Q: What are the starting sequences?

The target, a Nocardia stercoris serine/threonine protein kinase, possibly a single domain: MAAAGPAEASTAWGAASVCGSGYWPLDQHSLGISTVYLAYNGSTDCVVNWLDTAHEGQRTFLGADVETAALRQDDYDFYYHYAGPVRLNAPGQCIYWGGMVGTDANHLSGNWQSGASHCN

The binder, a nanobody: QVQLVESGGGLVQAGDSLRLSCAASGLTGSIEAMGWFRQAPGREREFVASISSSGTKFYGTDSVKGRFAISRDNAKNTMYLQMNSLKPEDTAVYYCAALIRDSGGKYRTYWGQGTQVTVSS

In silico complex, binder last:
């Protein structure tokens, strides 16, 4: 729980730290009981899907994904805190980023993917 | 040469407001994100607030989020931090930082020199 710090700490900064050194949070999208975070270090996009405070610590199906027209990275499994980090280096391309949350893969309470975004 | 220059720091009383500014100059490319970090003596530097090029804002602690507001003037390449209801624990050196595309087309993080904010009780 080192980086987790106080419960009031920004989860977007926590997600960026999970992604690695030099990552900045760029965007987020709530799935209700979790939030999908997009972060960027200047070359690589990174996605983390983090449970809210009320559900963190409870075994939950979580997914995080990032893709282009040609490439995709994703992470779907049962987790207690967050899914990801998933990373993709996509210079000059738009990405689509997203996640899912539920009791299992067939019973999702949240599922979302962005439109074309972060087109560097 | 890309430069980030902070201004607006100073000595104030608890409960006062301050507005910090960070002006970027010498840009060779776009600014992907800008933010404020602070460091008090004997403590690690901590994230205060940031704003992405899309306008999405992020805050460090709930205490900061309720009292501080980040904004950005893209026309002037200037970021602001409005700090209200200041407390002695907000005393720190405040650093501007930004993720900026360099002349080689790669992004890097640039840092300002910092501005002192001192809040007396």
């Amino acid at each position: 729980m080192a980086a987790a710090g106080p419960a009031e700490a920004s989860t977007a900064w926590g997600a960026a730290s999970v992604c690695g050194s030099g990552y900045w949070p760029l965007d987020q999208h709530s799935l209700g009981i979790s939030t999908v975070y997009l972060a960027y270090n200047g070359s690589t996009d990174c996605v983390v899907n983090w449970l809210d405070t009320a559900h963190e610590g409870q075994r939950t199906f979580l997914g995080a994904d990032v893709e282009t027209a040609a490439l995709r990275q994703d992470d779907y499994d049962f987790y207690y805190h967050y899914a990801g980090p998933v990373r993709l280096n996509a210079p000059g391309q738009c990405i689509y980023w997203g996640g899912m949350v539920g009791t299992d893969a067939n019973h999702l309470s949240g599922n979302w993917q962005s439109g074309a975004s972060h087109c560097n | 040469q890309v430069q980030l220059v902070e201004s607006g720091g100073g000595l104030v009383q608890a409960g006062d407001s301050l507005r910090l500014s960070c002006a970027a100059s010498g840009l060779t490319g776009s600014i992907e994100a800008m933010g404020w970090f602070r460091q008090a003596p004997g403590r690690e530097r901590e994230f205060v607030a940031s704003i992405s090029s899309s306008g999405t804002k992020f805050y460090g602690t709930d205490s900061v989020k309720g009292r501080f507001a980040i904004s950005r003037d893209n026309a002037k390449n200037t970021m602001y931090l409005q700090m209200n209801s200041l407390k002695p624990e907000d005393t720190a050196v405040y650093y501007c930082a930004a993720l900026i595309r360099d002349s080689g087309g790669k992004y890097r993080t640039y840092w300002g020199q910092g501005t002192q904010v001192t809040v007396s009780s």

Where do they meet?

A: The site spans the target's helical Ala12 and Trp13, a strand from Trp24 to Gln28, Tyr40 on another strand, and loop residues including Gly42, His118 and Asn120. Numbering is sequential, not an antibody scheme. All structures and effects here come from computation rather than experiment. Each trial mutates the binder and is compared with the reference, the best design so far.

Q: In CDR2, Phe58 lies against the target's Ala12 and Pro25 through Gln28. What does Phe58Asn do?

A: It is predicted to impair binding severely. No reliable pose emerges, perhaps because a small polar amide cannot replace the ring's broad nonpolar surface.

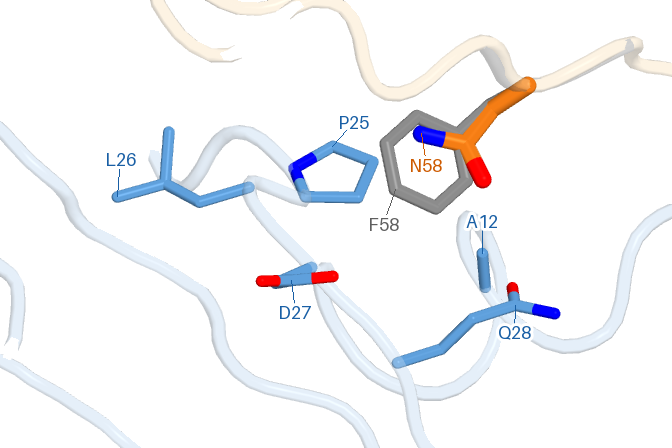
Phe58Asn overlaid on the earlier pose near Ala12 and Pro25 through Gln28, with the old side chain gray, the new orange and target residues blue. These views use one predicted model apiece and draw its polar contacts as dashes; the text follows the consensus of the predictions, so the two can differ.

Q: Nearby, Thr56 hydrogen-bonds to the target's Asp27. What about Thr56Val?

A: This mutation is predicted to improve binding and enters the reference. Valine, similar in shape but lacking the hydroxyl, packs against Asp27. The hydrogen bond may have barely repaid the cost of shedding water.

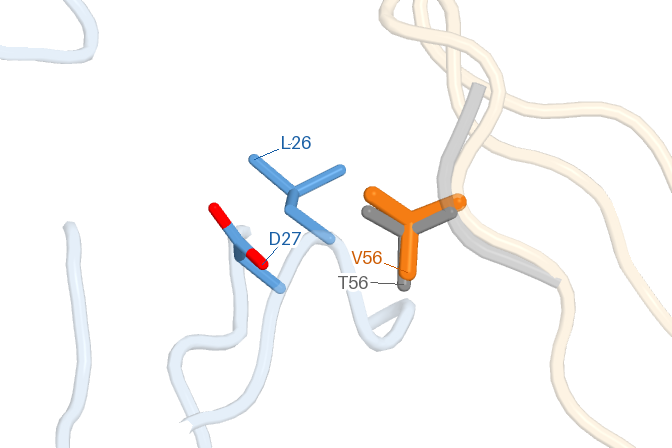
Thr56Val beside target Leu26 and Asp27.

Q: And Phe58Leu, where the ring covers the target's Ala12 and Pro25 through Asp27?

A: A large impairment is predicted. Leucine keeps much of that contact, trading Asp27 for Gln28, but the binder's Ser50 and Ser52 lose their hold on target Trp24 and Leu26. Hydrophobicity alone seems insufficient.

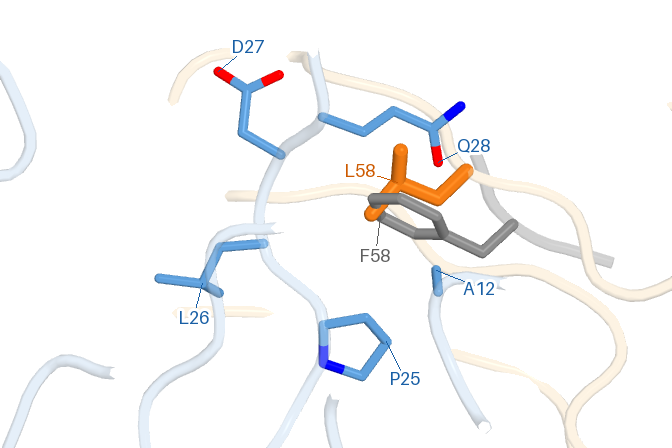
Phe58Leu with target Ala12 and Pro25 through Gln28.

Q: Ser50 in CDR2 rests on the target's Trp24. How does Ser50Leu fare?

A: Predicted binding is greatly impaired. The complex has no dependable pose, suggesting too little room for leucine.

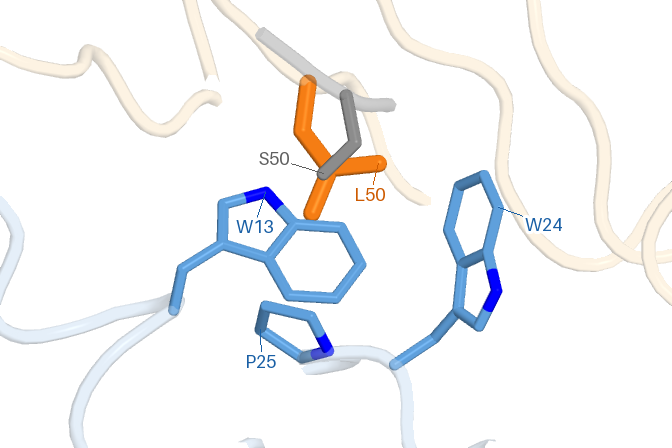
Ser50Leu near target Trp13, Trp24 and Pro25.

Q: What if Ser50Asn and Phe58Met come together, replacing the residues over the target's Trp24 and the stretch after it?

A: The pair is predicted to impair binding sharply. Asn50 hydrogen-bonds to the target's Pro25 backbone, while Met58 keeps Ala12, Pro25 and Leu26 but misses Asp27. This trial cannot divide the blame.

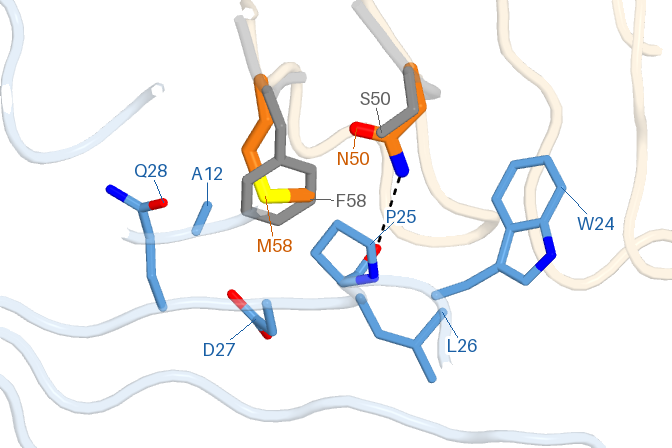
Ser50Asn and Phe58Met with target Ala12 and Trp24 through Gln28.

Q: In CDR3, Tyr107 leans on the target's Tyr40 and Gly42. What follows from Tyr107Gly?

A: Predicted binding improves, and the reference takes this mutation too. Gly107 forms a backbone-to-backbone hydrogen bond with Gly42, while the binder's Arg101 gains a hydrogen bond to Tyr40 and contact with Asn120. Removing the ring probably lets the loop settle closer.

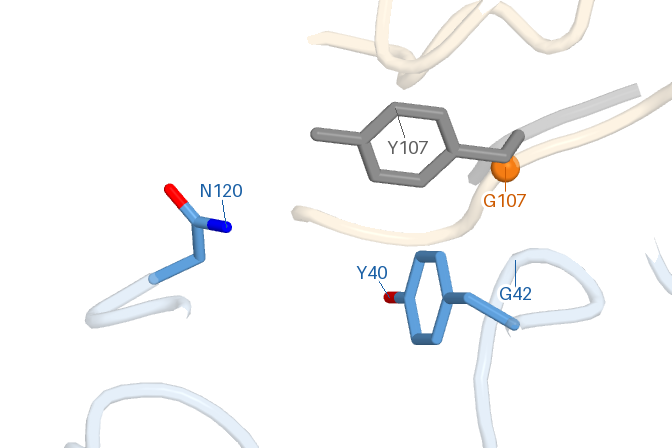
Tyr107Gly with target Tyr40, Gly42 and Asn120.

Q: With that backbone bond to the target's Gly42 in place, what does Gly107Lys do?

A: It is predicted to impair binding heavily. Lysine hydrogen-bonds to Tyr40 and touches Gly42 and Asn120, but the backbone bond disappears, as does Arg101's bond to Tyr40. The long side chain may crowd the loop.

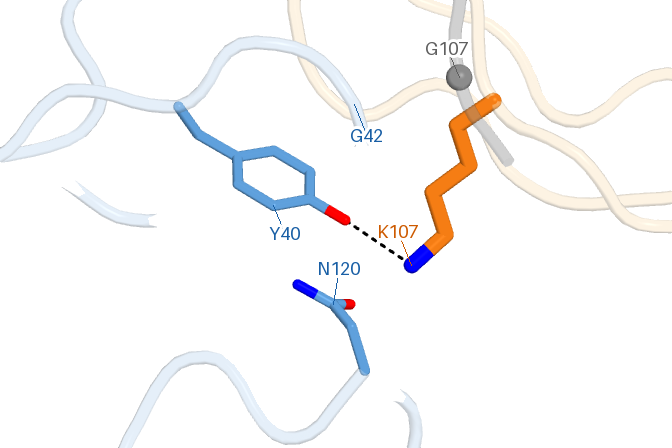
Gly107Lys with target Tyr40, Gly42 and Asn120.

Q: Its neighbor Lys106 only grazes the target's Gly42. And Lys106Tyr?

A: Predicted binding is essentially unchanged, so the reference stands. Tyrosine meets the target's Ser43, while the binder's Val56 loses Asp27. This position seems peripheral.

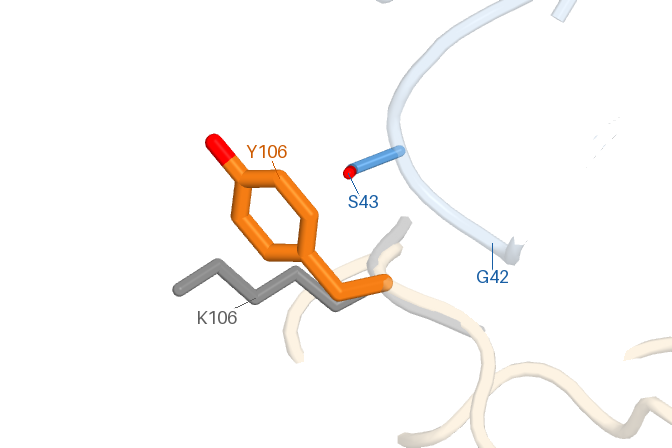
Lys106Tyr near target Gly42 and Ser43.

Q: Glu32 in CDR1 touches the target's Tyr40 and hydrogen-bonds to His118 and Asn120. What about Glu32Tyr?

A: The prediction shows little difference. Tyrosine keeps the Tyr40 contact without those bonds, and the binder's Arg101 loses Tyr40 and Asn120. The contacts do not explain why this costs so little.

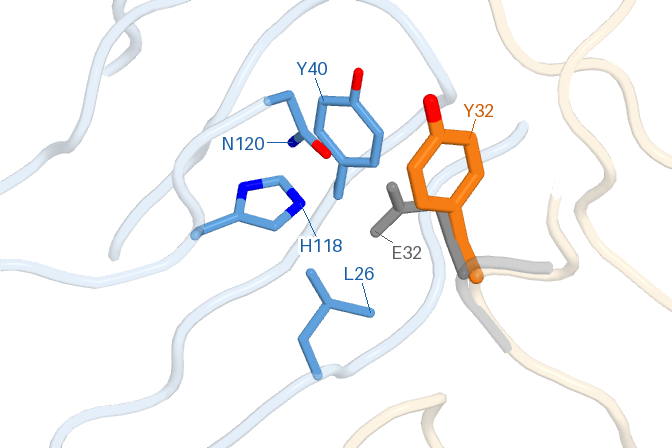
Glu32Tyr with target Leu26, Tyr40, His118 and Asn120.

Q: What happens when Phe58His puts another ring over the target's Ala12 and Pro25 through Gln28?

A: It is predicted to impair binding, though less drastically than asparagine or leucine. Histidine retains Ala12 and Pro25 and hydrogen-bonds to Gln28, but leaves Leu26 and Asp27. A smaller, polar ring seems only a partial substitute.

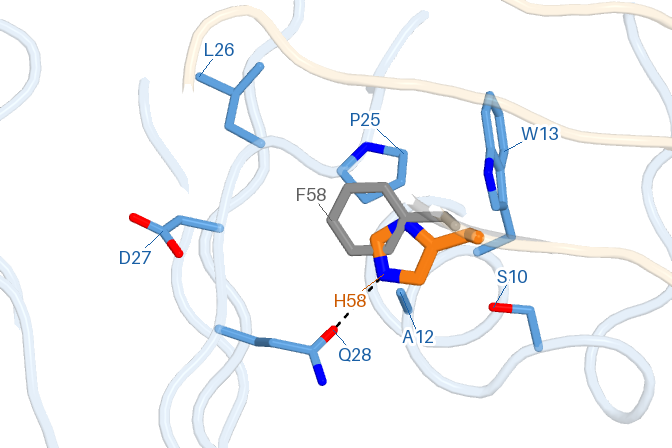
Phe58His with target Ala12, Trp13 and Pro25 through Gln28.

Q: How about Gly107Ser, at the backbone bond to the target's Gly42?

A: The prediction is impaired binding. That bond survives and serine touches Gly42, but the binder's Leu99 loses Asn41 and Gly42, and Glu32 loses its bond to His118. Even a small side chain apparently disturbs the fit.

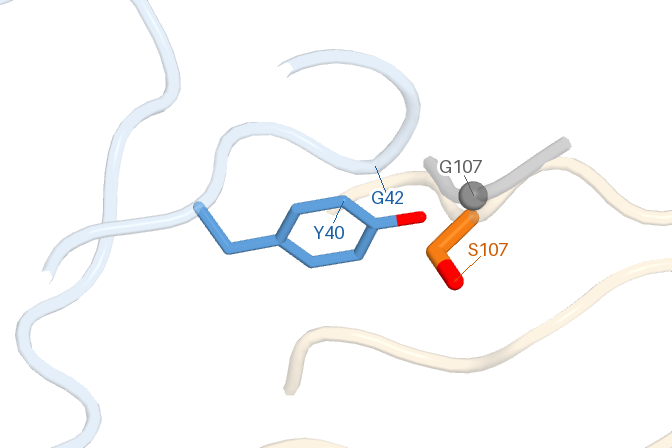
Gly107Ser beside target Tyr40 and Gly42.

Q: And Glu32Leu, replacing the glutamate that touches target Tyr40 and bonds to His118 and Asn120?

A: Binding is predicted to stay about level. Leucine keeps only Tyr40, and Arg101's bond to that tyrosine goes. Glutamate's hydrogen bonds appear dispensable.

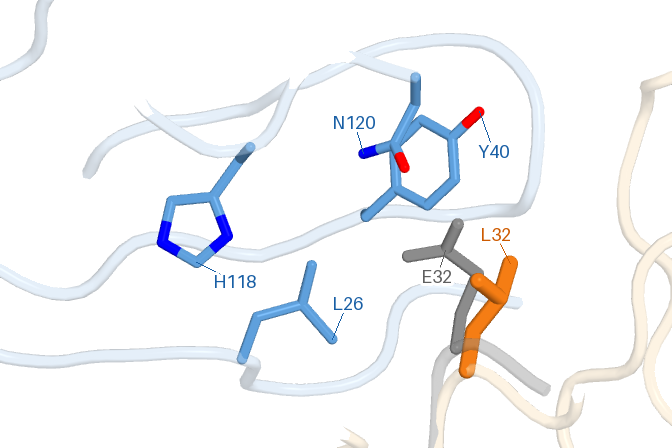
Glu32Leu with target Leu26, Tyr40, His118 and Asn120.

Q: What does Phe58Met do alone, on the patch of target Ala12 and Pro25 through Gln28?

A: It is predicted to impair binding greatly, even without Ser50Asn. Methionine reaches Ala12, Pro25 and Asp27 but loses Leu26 and Gln28. A flexible chain probably cannot match a flat, rigid ring here.

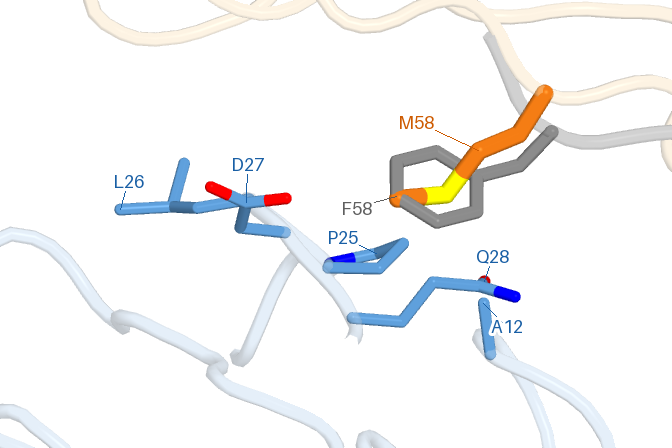
Phe58Met with target Ala12 and Pro25 through Gln28.

Q: Ala33 in CDR1 sits against the target's Trp24. What comes of Ala33Phe?

A: A severe impairment of binding is predicted. No convincing pose is found, likely because the ring needs space that Trp24 occupies.

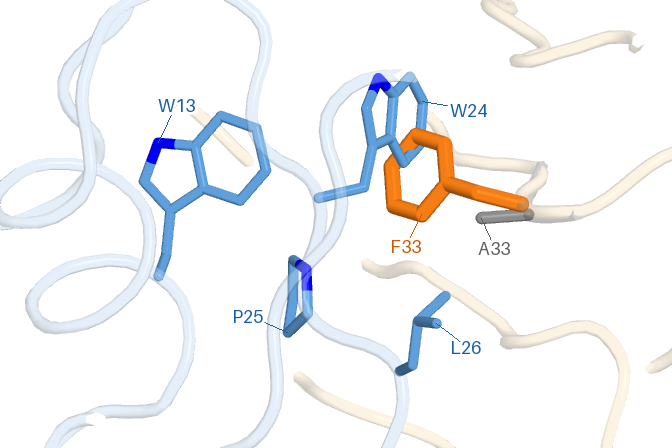
Ala33Phe overlaid on the earlier pose near target Trp13, Trp24, Pro25 and Leu26.

Q: Ser54 in CDR2 just brushes the target's Leu26, while Arg101 in CDR3 bonds to Tyr40 and touches Asn120. What do Ser54Phe and Arg101Glu do together?

A: They are predicted to improve binding, and both join the reference. Phe54 spreads over Leu26, Asp27, Leu38 and His118, and Glu101 hydrogen-bonds to Tyr40 and Asn120. The binder's Ser50 gains a bond to target Trp13, though Phe58 loses Asp27 and Gln28. Burying the leucines plausibly helps, but neither mutation is tested alone.

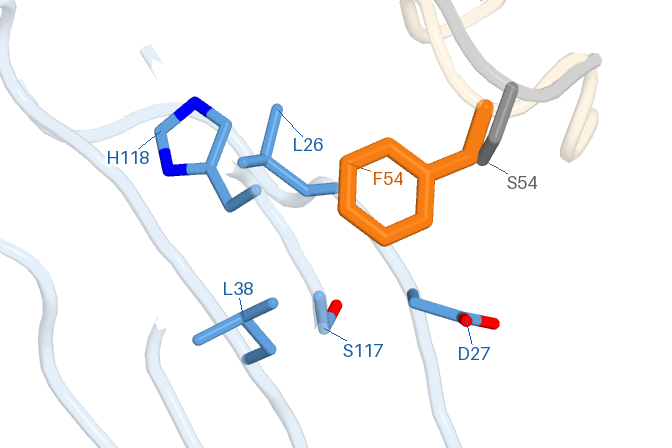
Ser54Phe with target Leu26, Asp27, Leu38, Ser117 and His118.

Q: Thr109 in CDR3 both packs against and hydrogen-bonds to the target's Trp24. What about Thr109Leu?

A: The swap is predicted to impair binding. Leucine touches Trp24 without the bond, while the binder's Leu99 loses Trp24 and Ser50 no longer packs against Trp13. Threonine's hydroxyl and compact size may both matter.

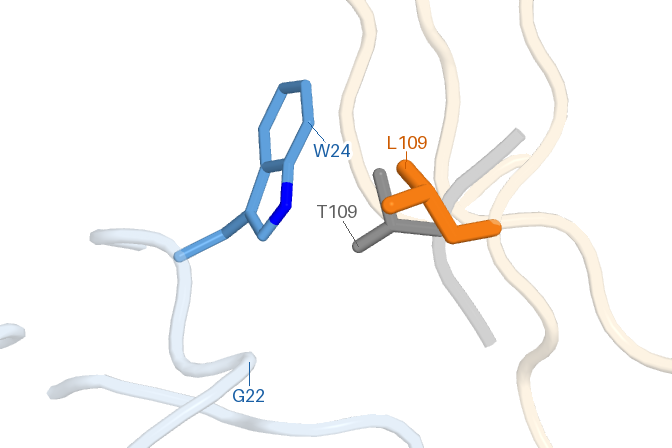
Thr109Leu near target Gly22 and Trp24.

Q: And Glu101Met, where glutamate bonds to the target's Tyr40 and Asn120?

A: Predicted binding hardly changes, and Glu101 stays. Methionine lies against Tyr40 and Gly42, and the binder's Phe58 regains Gln28. Packing can apparently stand in for the polar bonds.

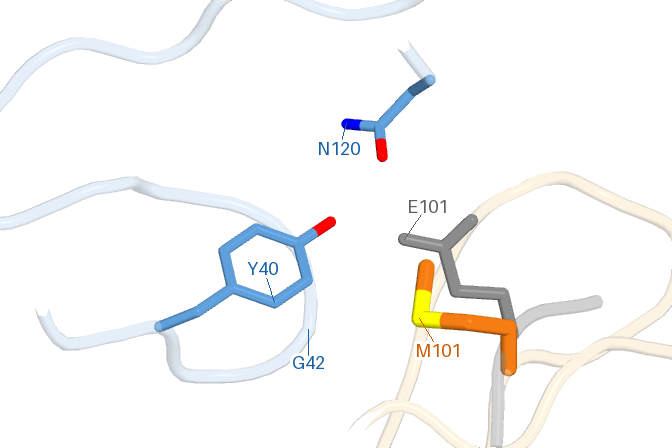
Glu101Met with target Tyr40, Gly42 and Asn120.

Q: Which design is best overall?

A: The one carrying Ser54Phe, Thr56Val, Arg101Glu and Tyr107Gly. It is predicted to bind far better than the start, with a confidently modelled interface.

Its sequence is: QVQLVESGGGLVQAGDSLRLSCAASGLTGSIEAMGWFRQAPGREREFVASISSFGVKFYGTDSVKGRFAISRDNAKNTMYLQMNSLKPEDTAVYYCAALIEDSGGKGRTYWGQGTQVTVSS

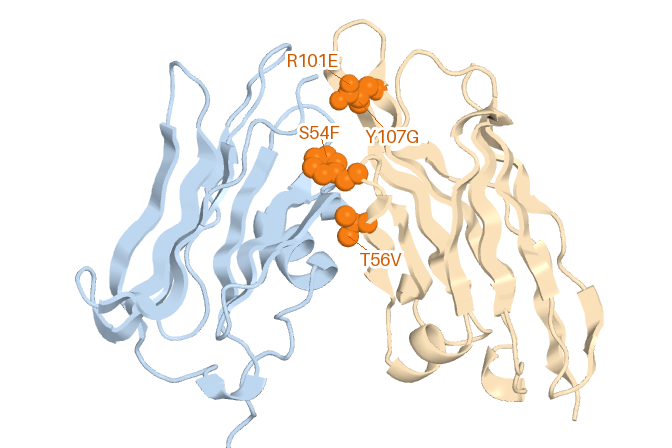
The final complex, target pale blue and binder pale orange, with mutated side chains as orange spheres.

Q: What does this target want from a binder?

A: The predictions favor a close fit around the target's Trp24, with small binder residues at 33 and 50 and a hydrogen-bonding threonine at 109. The binder's Phe37, Phe47, Ala97 and Leu99 also pack on Trp13 or Trp24, and Ser52 bonds to Leu26's backbone, though none of these is varied.

Over the target's Ala12, Pro25 and Leu26, the binder's Phe58 outperforms every replacement tried. Valine is preferred to threonine at 56, and glycine at 107 appears to let CDR3 approach the target's Gly42. Phe54, covering target Leu26 and Leu38, is favored in combination with Glu101, which methionine can replace. Binder positions 32 and 106 tolerate the changes tried.

The predictions argue against bulk beside Trp24, against giving up Phe58, and against a side chain at 107, even one that adds contacts.